Researcher: The target is a DUF4258 domain-containing protein from Deinococcus: MKKAPHPAHRYRHTAEKVRERYGLRLTRAAYRDLCARIRADLAQDRLLTYPANGTRLFLHVPWRGVTLRLIWCPHTHLIITAHHPHARWERKRARRHARQEDRAA

The starting binder is a nanobody, numbered sequentially along its chain: EVQLVESGGRLVRTGGSLRLSCAASGSISSISNIGWFRQAPGKEREVVALIQPRIDRIWHADFVKGRFTISRDNAKNTVYLQMNSLKPEDTAVYYCAALVSRTLRWYWGQGTQVTVSS

Folding the sequences together gives this model.
Amino acid sequence: MKKAPHPAHRYRHTAEKVRERYGLRLTRAAYRDLCARIRADLAQDRLLTYPANGTRLFLHVPWRGVTLRLIWCPHTHLIITAHHPHARWERKRARRHARQEDRAA
Amino acid sequence: EVQLVESGGRLVRTGGSLRLSCAASGSISSISNIGWFRQAPGKEREVVALIQPRIDRIWHADFVKGRFTISRDNAKNTVYLQMNSLKPEDTAVYYCAALVSRTLRWYWGQGTQVTVSS
């Protein structure tokens, strides 16, 4: 069984995906604050939550004017990564960009 | 402990409608999220729609927006999925599932088969 990655690795990976997929910068301080907020909000049944792989959870978390679609580890209380937005128009935008790249190639 | 029993899955034609039911029993006051998931053969299970009973909030996945509606009847402890404008791509086993967030325990029903023919 593989050991869980270090919390710093979780932060760096999540920040990269938030930048790539949402265009926002996630600082380490903001990451820690989000993890603490998520822990509190889960305890009060305030978050939209559904199963991901294994014991991990998808969460929809409002942050800085967007809704982050996050993968959460309930055992370590850490955000593992940020997934693509669930919104249909944002997925359509990604497909348009991909087609533009194909034409340019 | 929570028990969930789905019903209502059947064969319908493209463009048809169907209502699924999920009867919940046991420690139902502890449920923080309840809703519908589906799994087509060879595909991963995906969330369709959810209700957060404590804050009375509903949510639908974008791919079913405008076609499917989740609802509940608190007197009957039953959650419904009204499915309209059905497509062959909606063919799947539909599961009811509930989360008790204090224990991080998900409870699953047995599933009900929905088949949409051309």

How does it sit?

Modeller: Every structure and binding outcome here is computed, not measured. The nanobody gathers around the target stretch from Asp45 to Pro51, where a loop runs into a strand. Its Arg54 forms a salt bridge with target Asp45, and its Asn33 and Gln52 hydrogen-bond to the target backbone. Side chains from CDR2, CDR3 and the framework cover target Leu48 through Pro51. We compare each variant with the best design so far, the template.

Researcher: Is leucine 99 to histidine predicted to improve on the start?

Modeller: No, it is roughly equal, so the template stays. This CDR3 position trades contact with target Thr49 for target Leu57, while binder Asn33 gains a hydrogen bond to Thr49. The changes may offset each other.

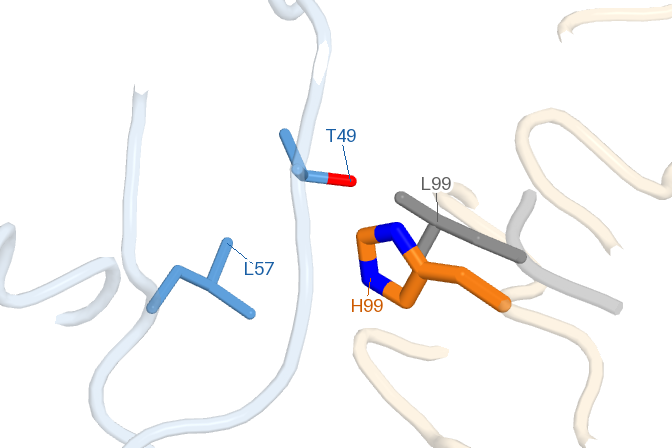
Leucine 99 to histidine near target Thr49 and Leu57, with the old side chain gray, the new one orange and target residues blue. Dashes in these pictures mark polar contacts in a single prediction; some don't hold up in repeat predictions, and the text doesn't count them.

Researcher: Does serine 32 to glutamate with tryptophan 59 to glutamine outperform the template?

Modeller: No, it is predicted to fall far behind, with no reliable placement. In the template, Ser32 touches target Asp45, and Trp59 lies against target Leu48, His60 and His86. Charge repulsion or loss of the aromatic ring could be responsible.

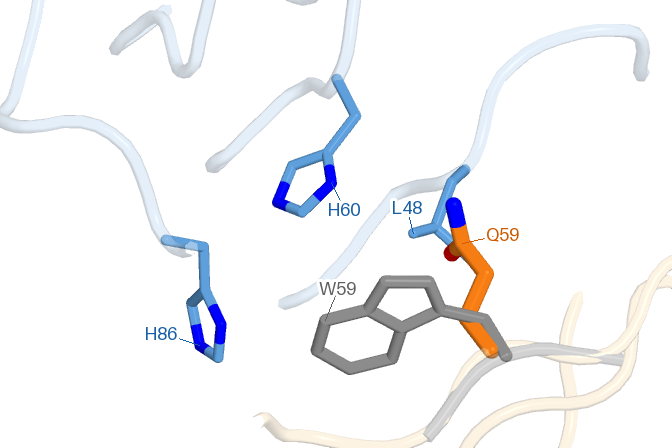
Tryptophan 59 to glutamine, overlaid on the earlier pose, with target Leu48, His60 and His86.

Researcher: Does asparagine 33 to leucine with leucine 99 to phenylalanine make the binder stick better?

Modeller: No, predicted binding is far worse. Both original residues touch target Thr49, and the variant finds no convincing fit. Leucine's side chain cannot replace asparagine's hydrogen bonding, and phenylalanine may crowd the strand, but neither explanation is isolated.

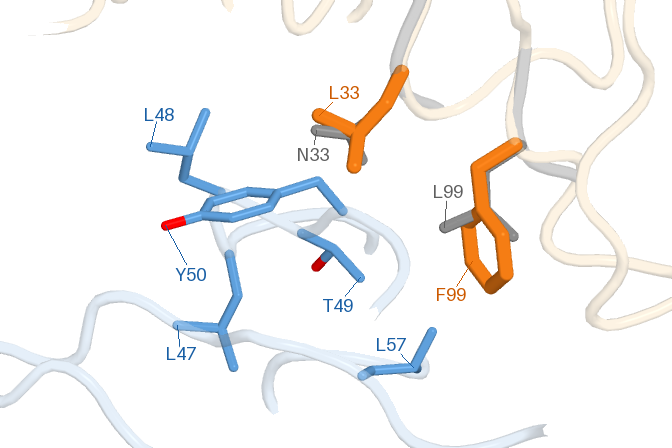
Asparagine 33 to leucine and leucine 99 to phenylalanine, overlaid on the earlier pose, with target Leu47 through Tyr50 and Leu57.

Researcher: Give me a call on tryptophan 106 to phenylalanine: keep, cut or indifferent?

Modeller: Keep; predicted binding improves, and this becomes the template. The CDR3 tryptophan lies along target Thr49, Tyr50 and Pro51, whereas phenylalanine meets Pro51 and Leu57. The smaller ring seems to fit that nonpolar patch better.

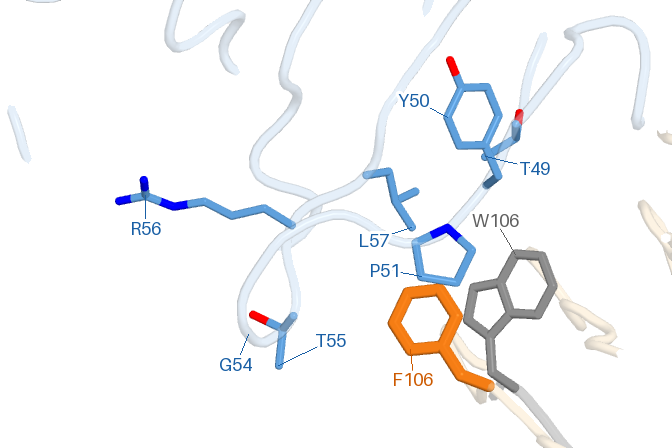
Tryptophan 106 to phenylalanine, with target Thr49, Tyr50, Pro51 and Leu57.

Researcher: Does isoleucine 55 to histidine with tryptophan 59 to serine improve complementarity?

Modeller: No, modelled binding worsens. Ile55 only grazes target Asp45 and Arg46, while histidine hydrogen-bonds to the former's backbone and rests against the latter. Ser59, however, exchanges tryptophan's partners for target Trp89. The binder shifts, and its Asn33 loses a bond to the target's Leu47 backbone. The losses probably outweigh the gains.

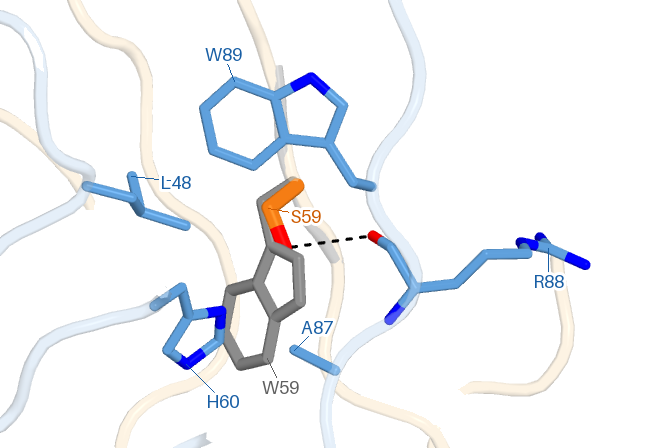
Tryptophan 59 to serine, with the old binder overlaid on the new pose, near target Leu48, His60 and Trp89.

Researcher: What is the net effect of serine 32 to tyrosine with leucine 99 to valine?

Modeller: A predicted gain in binding, so both enter the template. Tyr32 reaches beyond target Asp45 to Leu42, Leu47 and Thr49, and hydrogen-bonds to the backbone of Arg46 and Leu47. The compact, branched Val99 keeps target Thr49 and Leu57 and adds Tyr50 and Pro51. Binder Leu104 picks up target Leu42 and Leu57, although binder Asn33 loses its bond to Leu47. Either mutation could supply the benefit.

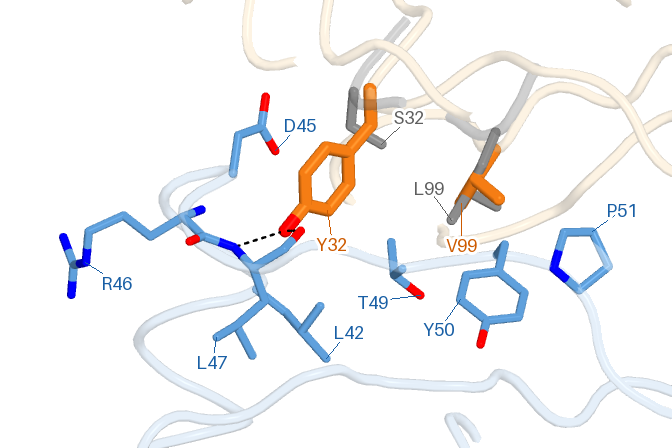
Serine 32 to tyrosine and leucine 99 to valine, with target Leu42, Asp45 through Leu47, and Thr49 through Pro51.

Researcher: Is arginine 102 to methionine with leucine 104 to methionine predicted to be an improvement?

Modeller: No, it is about level, and the template stays. Neither residue at 102 holds a lasting target contact. Met104, similarly nonpolar, retains leucine's partners, target Leu42, Leu57 and Pro74. Binder Tyr32 and Gln52 lose some contacts with the target loop, at no evident cost.

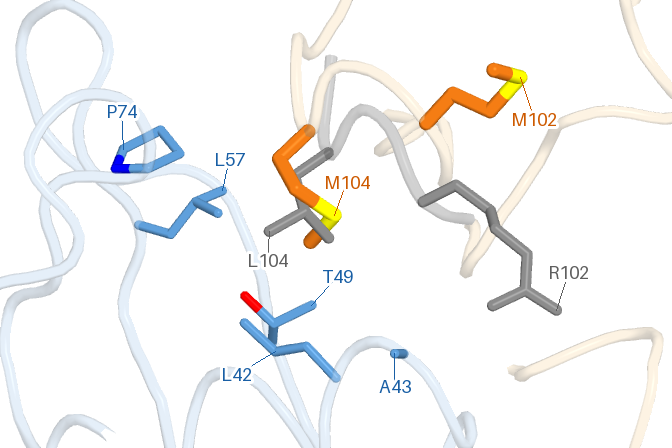
Arginine 102 to methionine and leucine 104 to methionine, with target Leu42, Leu57 and Pro74.

Researcher: Is it fair to say tryptophan 59 to leucine outperforms the template?

Modeller: No, it is predicted to underperform. Leucine keeps target Leu48 and finds Trp89 but gives up His60 and His86. Binder Arg54 gains packing against target Asp45. Hydrophobicity alone seems insufficient at 59, where a broad ring can span the target's leucine and histidines.

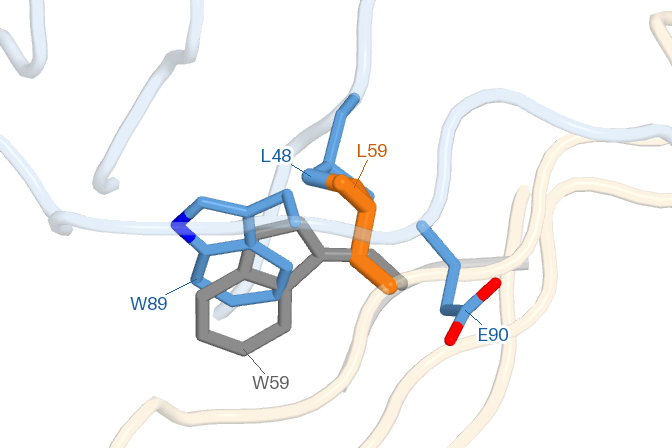
Tryptophan 59 to leucine, with the old binder overlaid on the new pose, near target Leu48 and Trp89.

Researcher: Does changing phenylalanine 106 to tryptophan make this template stick better?

Modeller: No, computed binding is far worse. Tryptophan gains target Thr49 and Tyr50 and loses Thr55, while binder Val99 loses target Tyr50, Pro51 and Leu57. The larger ring apparently takes up surface its neighbour needs.

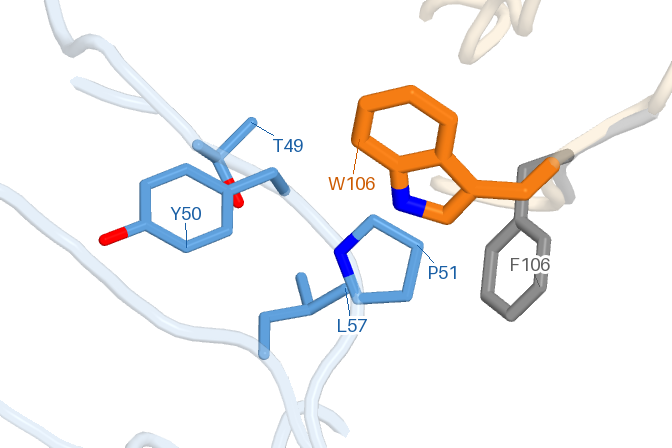
Phenylalanine 106 to tryptophan, with the old binder overlaid on the new pose, near target Thr49 through Pro51 and Leu57.

Researcher: Keep, cut or indifferent on tyrosine 32 to arginine with asparagine 33 to glutamine?

Modeller: Cut; predicted binding worsens. Arg32 forms a salt bridge with target Asp45 but lacks tyrosine's wider packing and backbone bonds, and binder Ser101 loses its bond to that aspartate. Gln33 preserves the contacts with target Thr49. The new charge pair apparently cannot repay the losses.

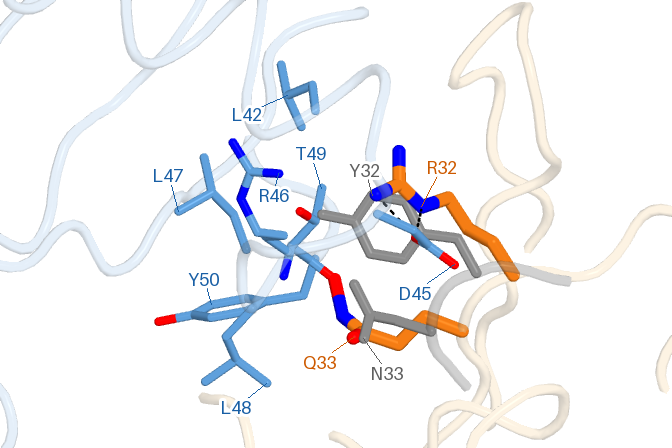
Tyrosine 32 to arginine and asparagine 33 to glutamine, with target Leu42 and Asp45 through Tyr50.

Researcher: Does leucine 50 to isoleucine with phenylalanine 106 to leucine improve the fit?

Modeller: No, modelled binding declines. Ile50, in CDR2, still meets target Leu48 and Tyr50. Leu106 keeps target Pro51 and Thr55 but misses Leu57, and binder Leu104 leaves target Leu42. Thinner CDR3 packing is a plausible cause.

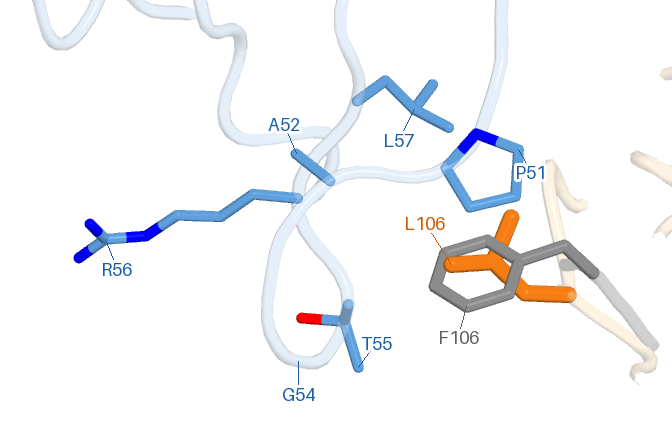
Phenylalanine 106 to leucine, with target Pro51, Thr55 and Leu57.

Researcher: What is the net effect of pairing phenylalanine 106 to leucine with leucine 50 to methionine instead?

Modeller: A large predicted loss, with no dependable bound arrangement. Only position 50 differs from the previous variant, so in this background the longer, flexible methionine seems to suit target Leu48 and Tyr50 less than isoleucine does.

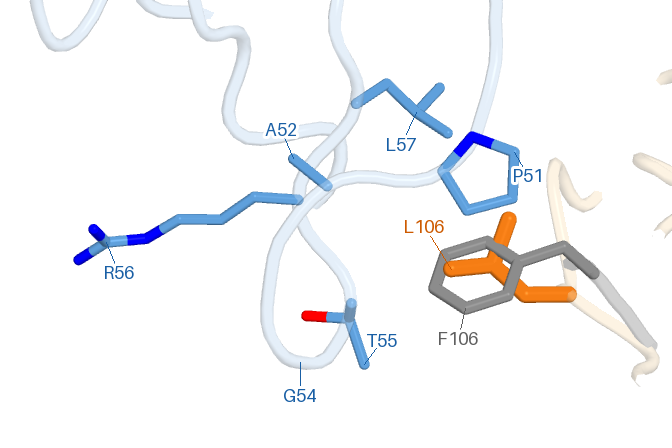
Phenylalanine 106 to leucine in this pairing, near target Pro51, Thr55 and Leu57.

Researcher: Is valine 99 to alanine with leucine 104 to threonine predicted to be an improvement?

Modeller: No, a large step backward. Ala99 loses valine's hold on the target strand, and Thr104 keeps target Pro74 but neither Leu42 nor Leu57. The binder moves, and although its Phe106 gains target Tyr50, its Tyr32 loses its backbone bonds. Smaller side chains probably leave this nonpolar surface underfilled.

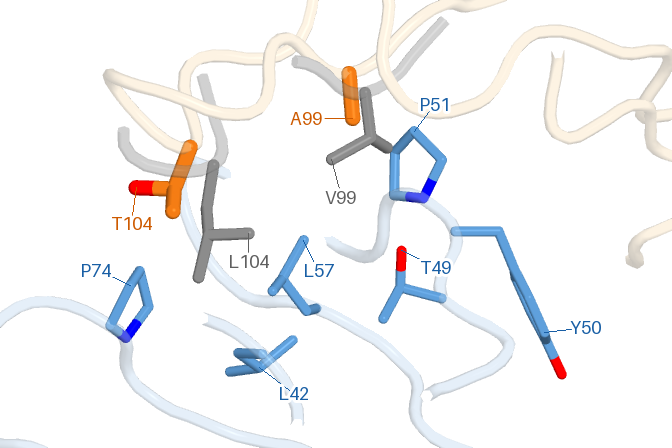
Valine 99 to alanine and leucine 104 to threonine, with target Leu42, Thr49 through Pro51, Leu57 and Pro74.

Researcher: Does tyrosine 32 to tryptophan with alanine 97 to isoleucine outperform the template?

Modeller: No, it is predicted to do far worse. Trp32 stays on the target loop but loses target Leu42, Thr49 and the Arg46 backbone bond. Ile97 presses on target Pro51, which alanine only brushes, while binder Val99 loses target Tyr50 and Pro51, and binder Gln52 loses its bond to target Leu47. Crowding from either mutation may explain this.

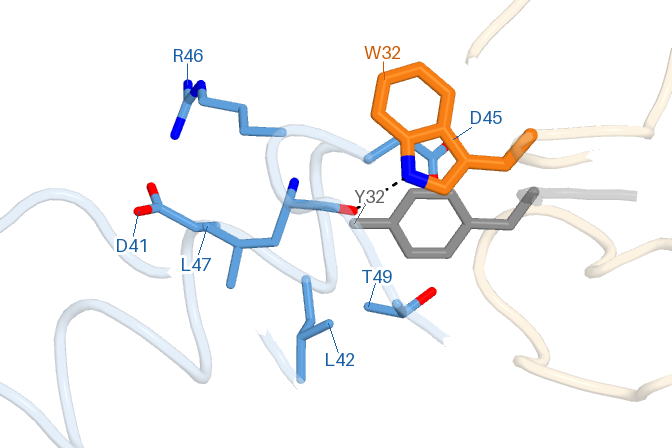
Tyrosine 32 to tryptophan, with target Leu42, Asp45 through Leu47, and Thr49.

Researcher: Does arginine 102 to lysine make the binder stick better?

Modeller: No, predicted binding stays roughly where it is, and arginine remains. Both side chains are positive, and neither settles against the target.

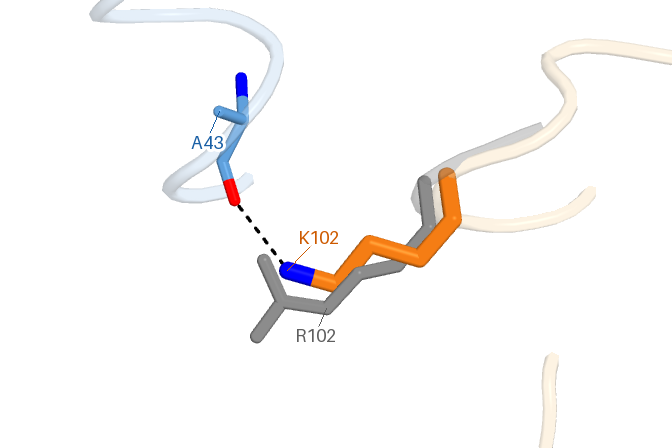
Arginine 102 to lysine, with target Ala43.

Researcher: What is your call on tyrosine 32 to glutamine with valine 100 to leucine?

Modeller: Keep; predicted binding improves, and both join the template. Gln32 touches and hydrogen-bonds to target Asp45, giving up tyrosine's other contacts, while binder Asn33 regains its bond to the target's Leu47 backbone. Position 100 has no persistent target contact before or after. A neutral amide may suit this loop, but the contacts do not fully explain the gain.

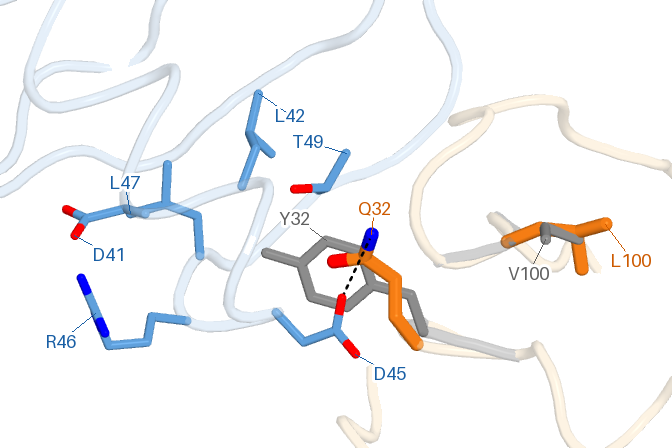
Tyrosine 32 to glutamine and valine 100 to leucine, with target Leu42, Asp45, Leu47 and Thr49.

Researcher: Which design is best overall?

Modeller: The one carrying Gln32, Val99, Leu100 and Phe106, predicted to bind far better than the start, with a confidently modelled interface: EVQLVESGGRLVRTGGSLRLSCAASGSISSIQNIGWFRQAPGKEREVVALIQPRIDRIWHADFVKGRFTISRDNAKNTVYLQMNSLKPEDTAVYYCAAVLSRTLRFYWGQGTQVTVSS

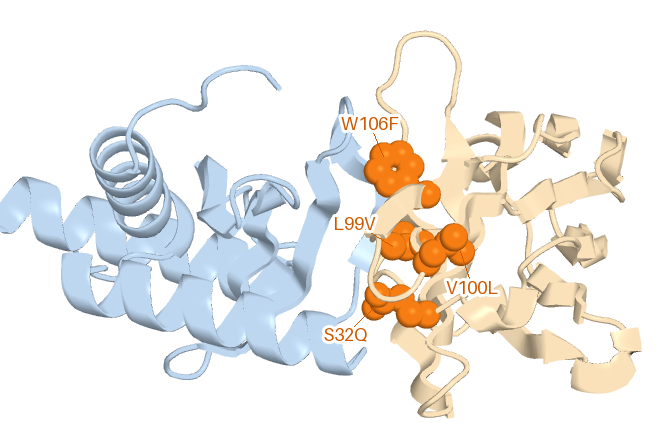
The whole final complex, with the target pale blue, the binder pale orange and side chains that differ from the start as orange spheres.

Researcher: What does this target want from a binder?

Modeller: The predictions favor polar partners along its loop and closely sized nonpolar ones over its strands. Binder Gln32, Arg54 and Ser101 engage target Asp45, while binder Asn33 and Gln52 hydrogen-bond to the nearby backbone. Glutamine and tyrosine at 32 both appear in improved variants, though never as lone mutations.

For packing, they favor the broad Trp59 against target Leu48, His60 and His86, and Leu50 against target Leu48 and Tyr50. In CDR3, compact Val99 and single-ringed Phe106 share target Pro51 and Leu57, while binder Leu104 covers target Leu42 and Leu57. Binder position 102 tolerates lysine or methionine.

The clearest things to avoid are a smaller residue at 59 and tryptophan at 106. Paired mutations also argue against methionine at 50, leucine at 33 or 106, added bulk at 97, and shrinking 99 and 104 together.